# Side-chain substitutions in a minibinder against a lasso peptide biosynthesis B2 protein

The target is the lasso peptide biosynthesis B2 protein from Actinomycetes.

Target sequence: MIPWEQRNRRRTLRDRIATRLALTAGYVLARQPARRLRRIMERLSRGARPATRAETQAAVDSVLSASLPMHGLKACLPRSVSVALRCRLRGTWPTWCTGVSRSLPPAAHAWVEADGEPVGEGDGDRGEFAFVKMLVVAPRDERTYGTARTRS

Starting binder sequence: MSEEEEEAKILLELFKKTAELLLKRLKSVSDESTRKMIYSKLKEMIFFLGIINPDDKADDFIESIKDQIKKL

Backbone model:
């Protein structure tokens, strides 16, 4: 019992630190010029495998549990960036999405997906998924070195 | 062109038109609280345009809106 609690406490501490780093970076990156944010997200996605839905949900839960402001309606950009960064600290990347609502007046939104499905945007609430994707920064399934080489 | 790509282009143009409309409203509204709200929304829309539209002409549109705001 005690060894389990001590090991679990160390994992929890690492998770808390990693989440706070992701939150801080998410807020900082969300204030950057849009072109810089795009470039950074694109570069970070290159070194990571696709996050599973479970991994992406865990990152969402971590970010939301660590920061009350991240629940807010205007927090979609720093939240989605923080979630992607939290995944990246585990070597994974969710699909980071931005887009515009189909409803009028059109509104911008940023979110993450796993396996083509939004994560952390409300269970079964299609309102949040009346958005059409525009910029998408997806993970690479694996590093495909020499793809043209295998077809030459 | 796919149905999703066509829809995205239509919505992007509608998003741009909405930003232009907000700019027109900003020029005509005198209430300070309302002006701040419109300004905040317009800045948010301009920022997202920089993310979602990779076209270099979107940068020209964005700068044009920013310049018009500065003249207010």
């Amino acid at each position: 019992m005690i060894p389990w609690e001590q090991r679990n406490r160390r994992r929890t501490l690492r998770d808390r630190i990693a989440t706070r780093l992701a939150l801080t970076a998410g807020y900082v990156l969300a204030r950057q010029p849009a072109r810089r944010l795009r470039r950074i997200m694109e570069r970070l996605s290159r070194g990571a495998r696709p996050a599973t839905r479970a991994e992406t949900q865990a990152a969402v839960d971590s970010v939301l549990s660590a920061s009350l402001p991240m629940h807010g309606l205007k927090a979609c950009l720093p939240r989605s960036v923080s979630v992607a960064l939290r995944c990246r600290l585990r070597g994974t990347w969710p699909t980071w999405c931005t887009g515009v609502s189909r409803s009028l007046p059109p509104a911008a939104h940023a979110w993450v997906e796993a396996d083509g499905e939004p994560v952390g945007e409300g269970d079964g609430d299609r309102g949040e998924f009346a958005f059409v994707k525009m910029l998408v920064v997806a993970p690479r399934d694996e590093r495909t070195y020499g793809t043209a080489r295998t077809r030459s | 062109m796919s149905e999703e790509e066509e829809e995205a282009k239509i919505l992007l143009e509608l998003f741009k038109k909405t930003a232009e409309l907000l700019l027109k409203r900003l020029k005509s509204v005198s209430d300070e609280s309302t002006r701040k709200m419109i300004y905040s929304k317009l800045k948010e829309m301009i920022f997202f345009l920089g993310i979602i539209n990779p076209d270099d002409k979107a940068d020209d549109f964005i700068e044009s809106i920013k310049d018009q705001i500065k003249k207010l």

All structures here are modelled, and every effect on binding is a prediction drawn from them rather than a measurement.

Round 1. The starting design is the first template, the best design so far. Leucine is placed in its first helix instead of Phe15, which touches the target's Val100, Pro106, Ala107 and Ala108. The substitution is predicted to impair binding. Leu15 retains only Pro106, suggesting that a smaller aliphatic side chain cannot span the surface covered by the ring.

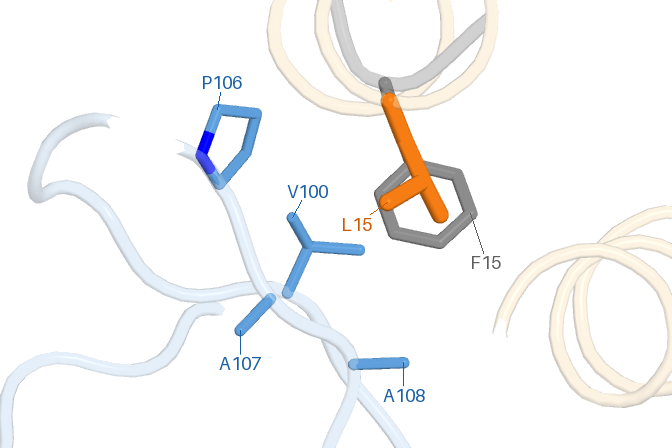
Leucine (orange) in place of Phe15 (gray), with target residues Val100, Pro106, Ala107 and Ala108 (blue). Only one of the repeated predictions is pictured each time, with dashes for its possible hydrogen bonds; a bond that most other predictions lack is treated as absent in the text.

Round 2. Glutamate replaces Ile52, which lies in the binder's second helix against the target's Thr98 and Met134. The variant underperforms severely in silico. No reliable binding pose emerges, probably because a charged carboxylate is costly to bury against this largely nonpolar surface.

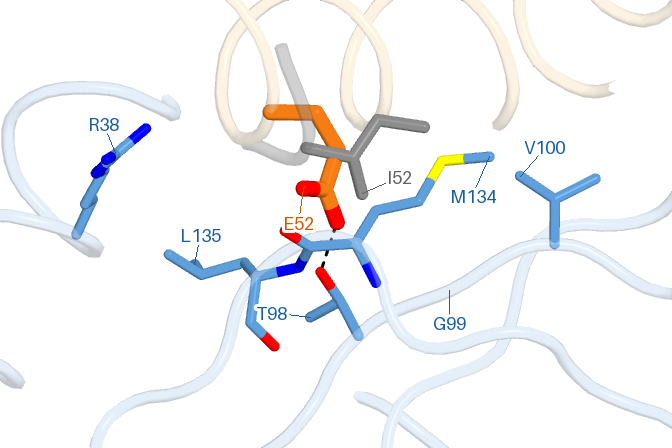
Glutamate in place of Ile52, near the target's Thr98 and Met134.

Round 3. Alanine takes the place of the same Ile52, between the binder's second helix and the target's Thr98 and Met134. The modelled interaction gets much weaker. Ala52 reaches Met134 alone. Since alanine carries no charge, the position appears to need hydrophobic bulk as well as neutrality.

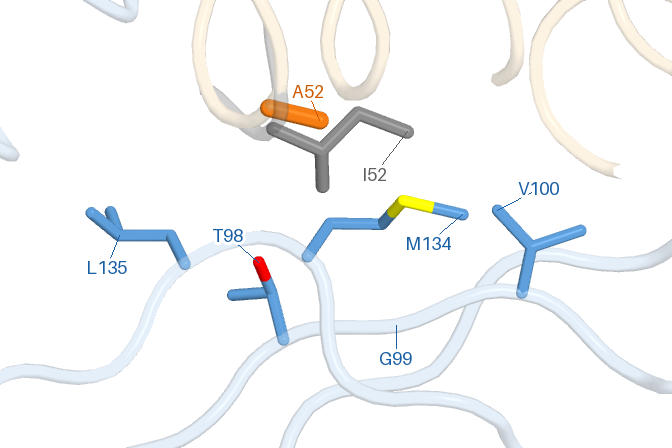
Alanine in place of Ile52, with the target's Thr98, Met134 and Leu135.

Round 4. Leucine stands in for Phe47, a second-helix residue resting against the target's Ala34 and Leu77. The ranking is essentially unchanged, and the template stays. Leu47 meets the same partners, so an aliphatic side chain seems sufficient for these hydrophobic contacts.

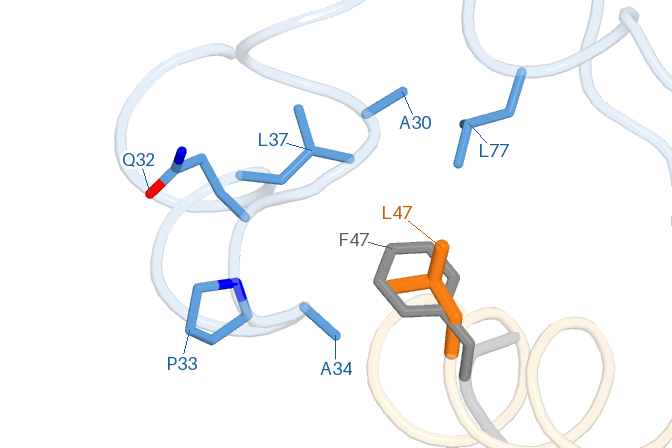
Leucine in place of Phe47, beside the target's Ala34 and Leu77.

Round 5. Tyrosine in place of Phe47 adds a hydroxyl to the ring that touches the target's Ala34 and Leu77. This design outperforms the template in silico and replaces it. Tyr47 keeps both contacts, adds Pro33, and hydrogen-bonds to the target backbone at Ala30 and Gln32. The likely benefit is a polar anchor gained without sacrificing hydrophobic packing.

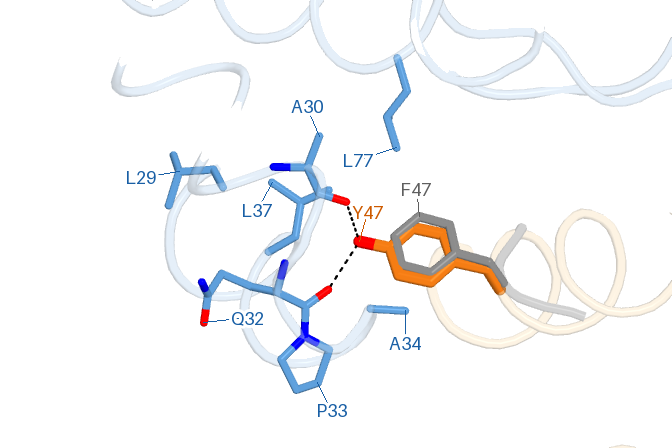
Tyrosine in place of Phe47, with the target's Ala30, Gln32, Pro33, Ala34 and Leu77.

Round 6. Aspartate replaces Thr18 in the first helix, and threonine replaces Pro54 in the loop after the second. Thr18 only grazes the target's Pro105 and Pro106, as Pro54 does Arg38. The pair is predicted to improve binding, and both are carried forward. Asp18 now lies against Pro105 and Thr54 against Arg38. Firmer contact at the margins may account for the gain, but neither substitution can be credited separately.

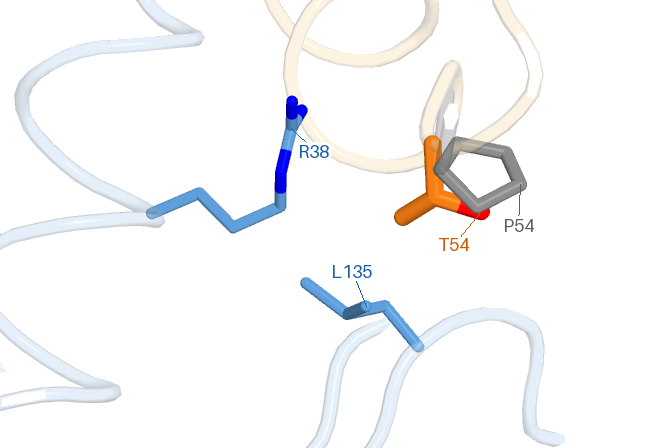
Threonine in place of Pro54, with the target's Arg38 and Leu135.

Round 7. Leucine is tried in place of the second helix's Ile51, which touches the target's Ala34 and Leu77 and hydrogen-bonds to Arg38 through its backbone. Predicted binding holds level, so isoleucine remains. Leu51 preserves the hydrogen bond and meets Ala34, Leu37, Arg38, Trp96 and Leu135. This wider reach brings no evident advantage, and the two isomers appear interchangeable.

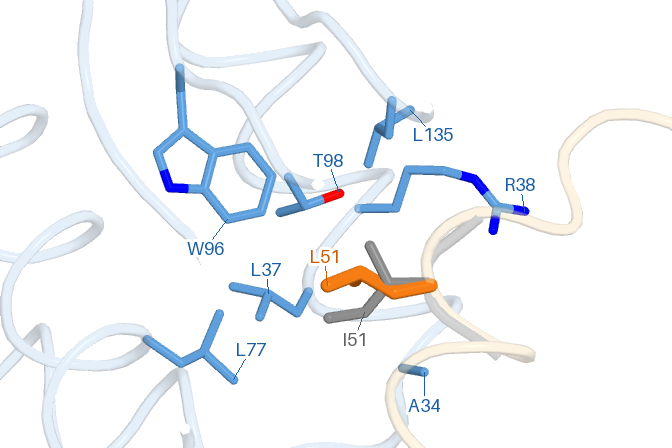
Leucine in place of Ile51, among the target's Ala34, Leu37, Arg38, Trp96 and Leu135.

Round 8. Leucine replaces Phe48, a second-helix residue that contacts the target's Ala108 in this template. The variant ranks far lower. Its placement on the target becomes uncertain. Because leucine is also hydrophobic, the size or flat shape of the ring probably matters here.

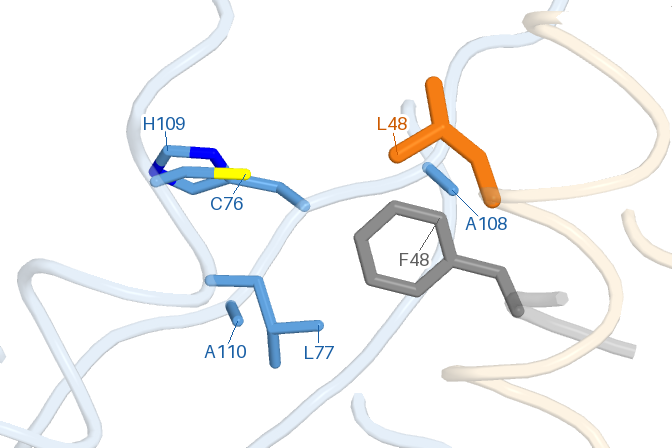
Leucine in place of Phe48, near the target's Ala108 and His109.

Round 9. Lysine goes into the first helix in place of Leu14, which touches the target's Pro106. The modelled interaction is about as strong as before, and leucine is retained. Lys14 still meets Pro106, plausibly through the hydrocarbon part of its side chain, with the charge left in solvent.

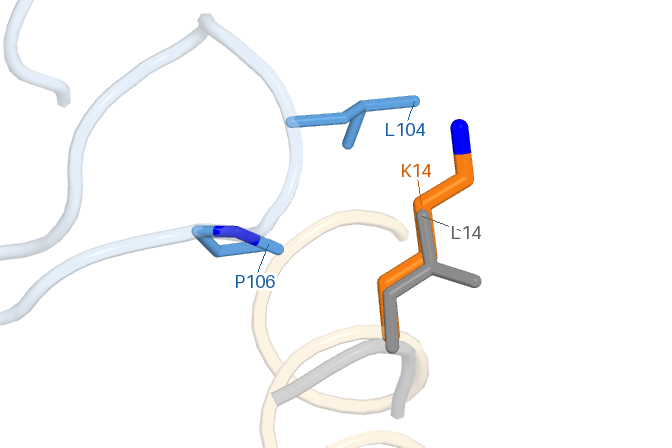
Lysine in place of Leu14, with the target's Leu104 and Pro106.

Round 10. Tryptophan replaces Glu44, a second-helix residue in only slight contact with the target's Leu73 and Lys74. The variant is predicted to bind more tightly and becomes the template. Trp44 settles against Leu77 and Ala108, so its large indole ring probably covers nonpolar surface that glutamate leaves unused.

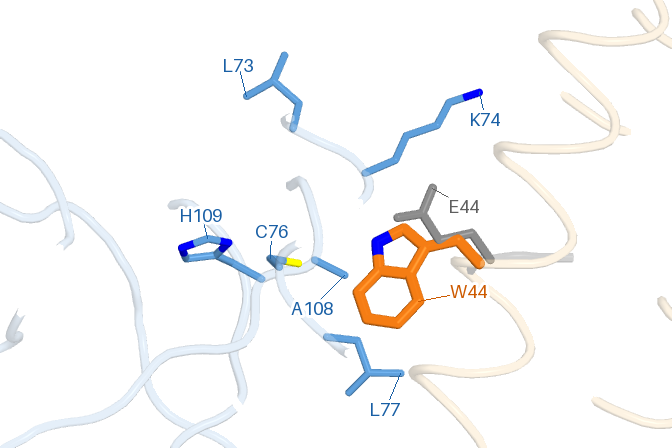
Tryptophan in place of Glu44, with the target's Leu73, Lys74, Leu77 and Ala108.

Round 11. Tryptophan is introduced in place of Tyr47, which hydrogen-bonds to the backbone of the target's Gln32 and touches that residue, Pro33, Ala34, Leu37 and Leu77. The design ranks lower. Trp47 keeps the hydrogen bond but loses the packing against Gln32 and Pro33, while the binder's Gly50 and Thr54 release the target's Arg38. The bulkier ring may disturb the seating of the helix.

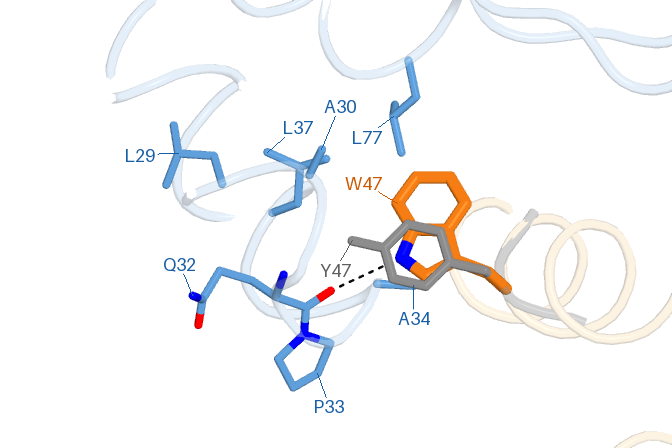
Tryptophan in place of Tyr47, with the target's Gln32, Pro33, Ala34, Leu37 and Leu77.

Round 12. Glutamine replaces Ile51, which now touches the target's Ala34 and keeps its backbone hydrogen bond to Arg38. The substitution is predicted to impair binding sharply. The complex has no dependable pose. Given that leucine is tolerated, the polar amide is probably ill suited to these hydrophobic surroundings.

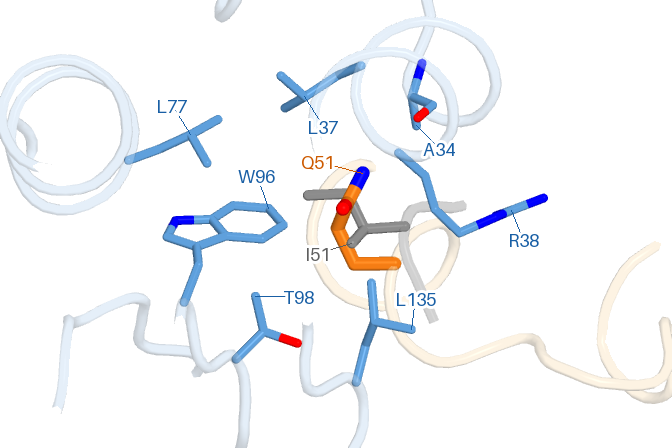
Glutamine in place of Ile51, laid onto the earlier design's pose near the target's Ala34, Leu37 and Trp96.

Round 13. Glycine takes the place of Asp56, a binder loop residue that forms a salt bridge with the target's Arg35. There is no appreciable change in silico, and aspartate stays. Gly56 makes no persistent contact with the target. The bridge thus seems dispensable, perhaps because it is exposed to solvent or because the binder's Asp59 can also pair with Arg35.

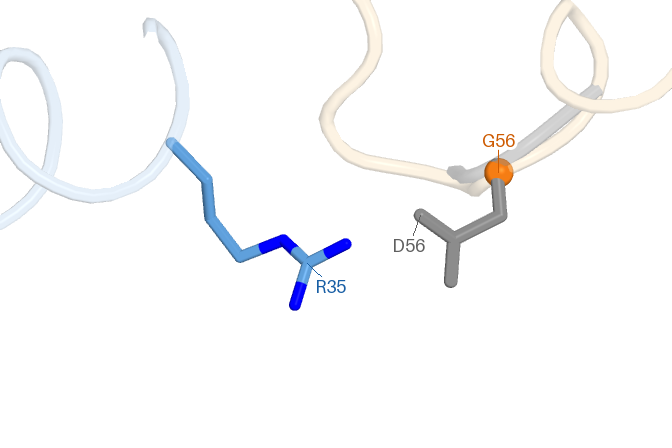
Glycine in place of Asp56, beside the target's Arg35.

Round 14. Methionine replaces Phe48, whose ring in this template spans the target's Thr98, Gly99, Val100, Ala108 and Met134. Weaker binding is predicted. Met48 holds only Thr98 and Ala108. As with leucine, a hydrophobic chain appears unable to reproduce the broad contact of an aromatic face.

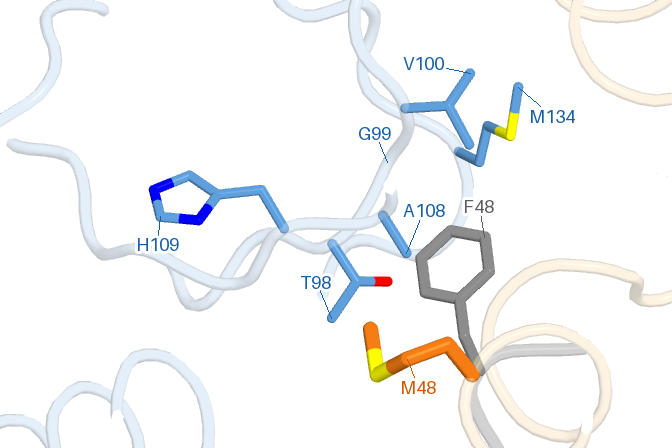
Methionine in place of Phe48, with the target's Thr98, Gly99, Val100, Ala108 and Met134.

Round 15. Lysine is placed in the first helix instead of Leu11, which touches the target's Val100, Arg102 and Val132. The variant ranks alongside the template, which is kept. Lys11 preserves these contacts and hydrogen-bonds to the Arg102 backbone. That bond may be offset by the cost of bringing a positive charge near arginine.

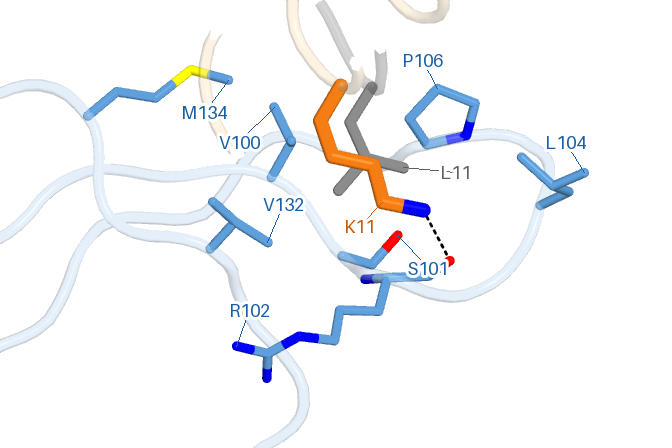
Lysine in place of Leu11, with the target's Val100, Arg102 and Val132.

Round 16. Tryptophan replaces Ile51, the binder residue that touches the target's Ala34 and bonds through its backbone to Arg38. The modelled interaction gets far weaker. No trustworthy pose is found. A site that accepts isoleucine and leucine is probably too confined for an indole.

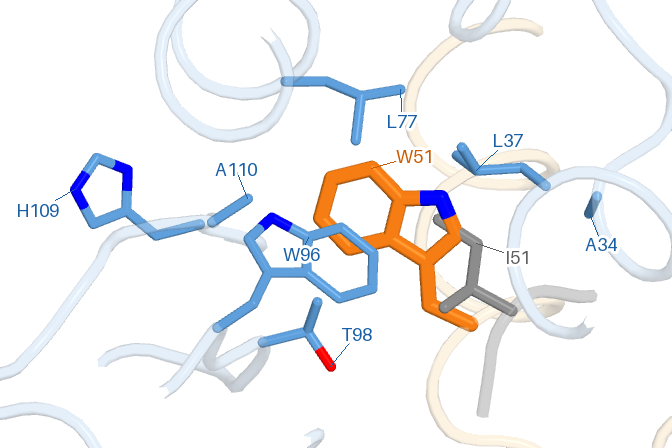
Tryptophan in place of Ile51, laid onto the earlier design's pose near the target's Ala34, Leu37, Leu77 and Trp96.

Round 17. Leucine in place of Phe15 is combined with phenylalanine in place of Trp44. Phe15 touches the target's Val100, Pro106 and Ala108, and Trp44 touches Leu77 and Ala108. The combination underperforms in silico. Leu15 again retains only Pro106, whereas Phe44 keeps tryptophan's partners and adds Cys76. Round 1 suggests that Leu15 contributes to the loss, but the effect of Phe44 alone is unknown.

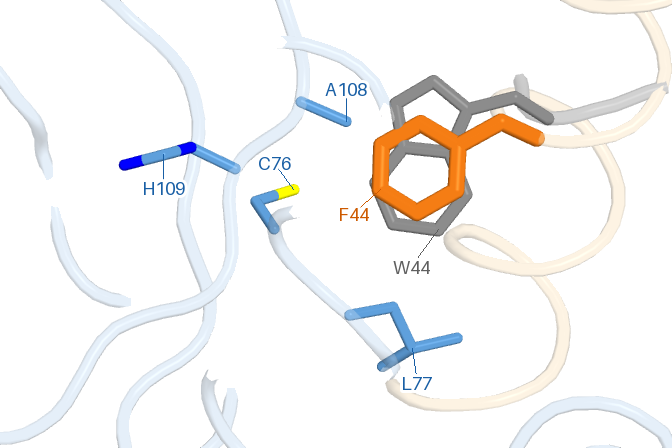
Phenylalanine in place of Trp44, with the target's Cys76, Leu77 and Ala108.

Round 18. Asparagine replaces Asp18, which lies in the first helix against the target's Pro105. The prediction scarcely moves, and aspartate is kept. Asn18 makes the same contact, implying that the negative charge is not needed there.

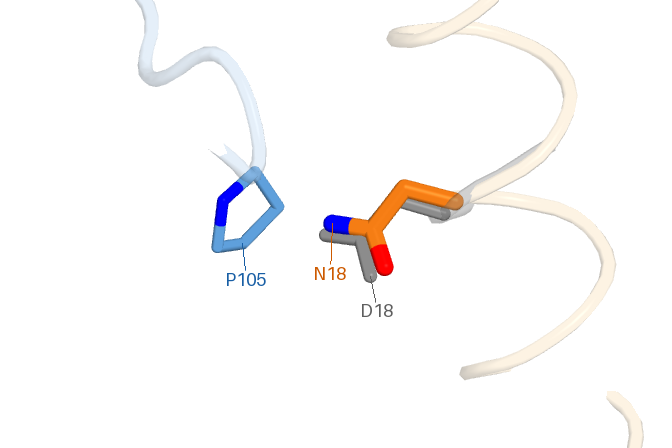
Asparagine in place of Asp18, beside the target's Pro105.

Round 19. Glutamate replaces Phe48, the binder ring covering the target's Thr98, Gly99, Val100, Ala108 and Met134. The variant is predicted to bind much more weakly. The pose shifts, and Glu48 retains only Ala108, to whose backbone it hydrogen-bonds. The binder's first helix also loses several hydrophobic contacts. The new bond probably cannot repay the loss of the ring and the placement of a charge on nonpolar surface.

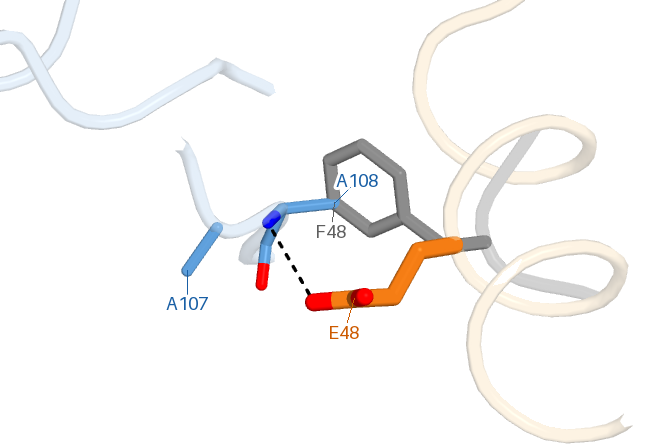
Glutamate in place of Phe48, with the earlier binder laid onto the new pose beside the target's Ala107 and Ala108.

The best design overall is the template established in round 10, carrying Asp18, Trp44, Tyr47 and Thr54. It ranks far higher than the starting design, and its interface is modelled with confidence.

Final binder sequence: MSEEEEEAKILLELFKKDAELLLKRLKSVSDESTRKMIYSKLKWMIYFLGIINTDDKADDFIESIKDQIKKL

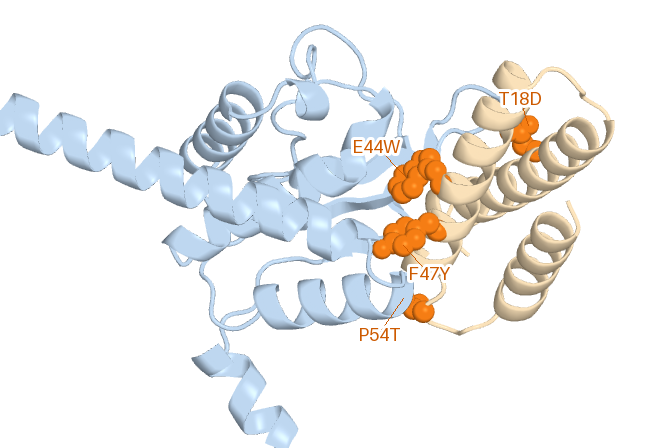
The final complex, with the target in pale blue, the binder in pale orange and the side chains that differ from the start as orange spheres.

The predictions favor an interface centred on the binder's second helix. Position 48 is best served by phenylalanine, lying across the target's Thr98, Gly99, Val100 and Ala108. Tyrosine at 47 joins packing against Ala34 and Leu77 to a hydrogen bond with the Gln32 backbone, and tryptophan at 44 covers Leu77 and Ala108. Position 51, near the target's Ala34, suits isoleucine or leucine, and position 52, against Met134, suits isoleucine. In the first helix, Phe15 supplies another ring over the target's Val100, Pro106 and Ala108.

The margins are more permissive. Binder positions 11 and 14 accept lysine and position 56 accepts glycine with little predicted change. Asp18 and Thr54 are favored as a pair, although asparagine serves equally at 18. The predictions argue against removing the rings at 15 and 48, enlarging 47 or 51 to tryptophan, shrinking 52 to alanine, and placing polar or charged side chains in the core at 48, 51 or 52.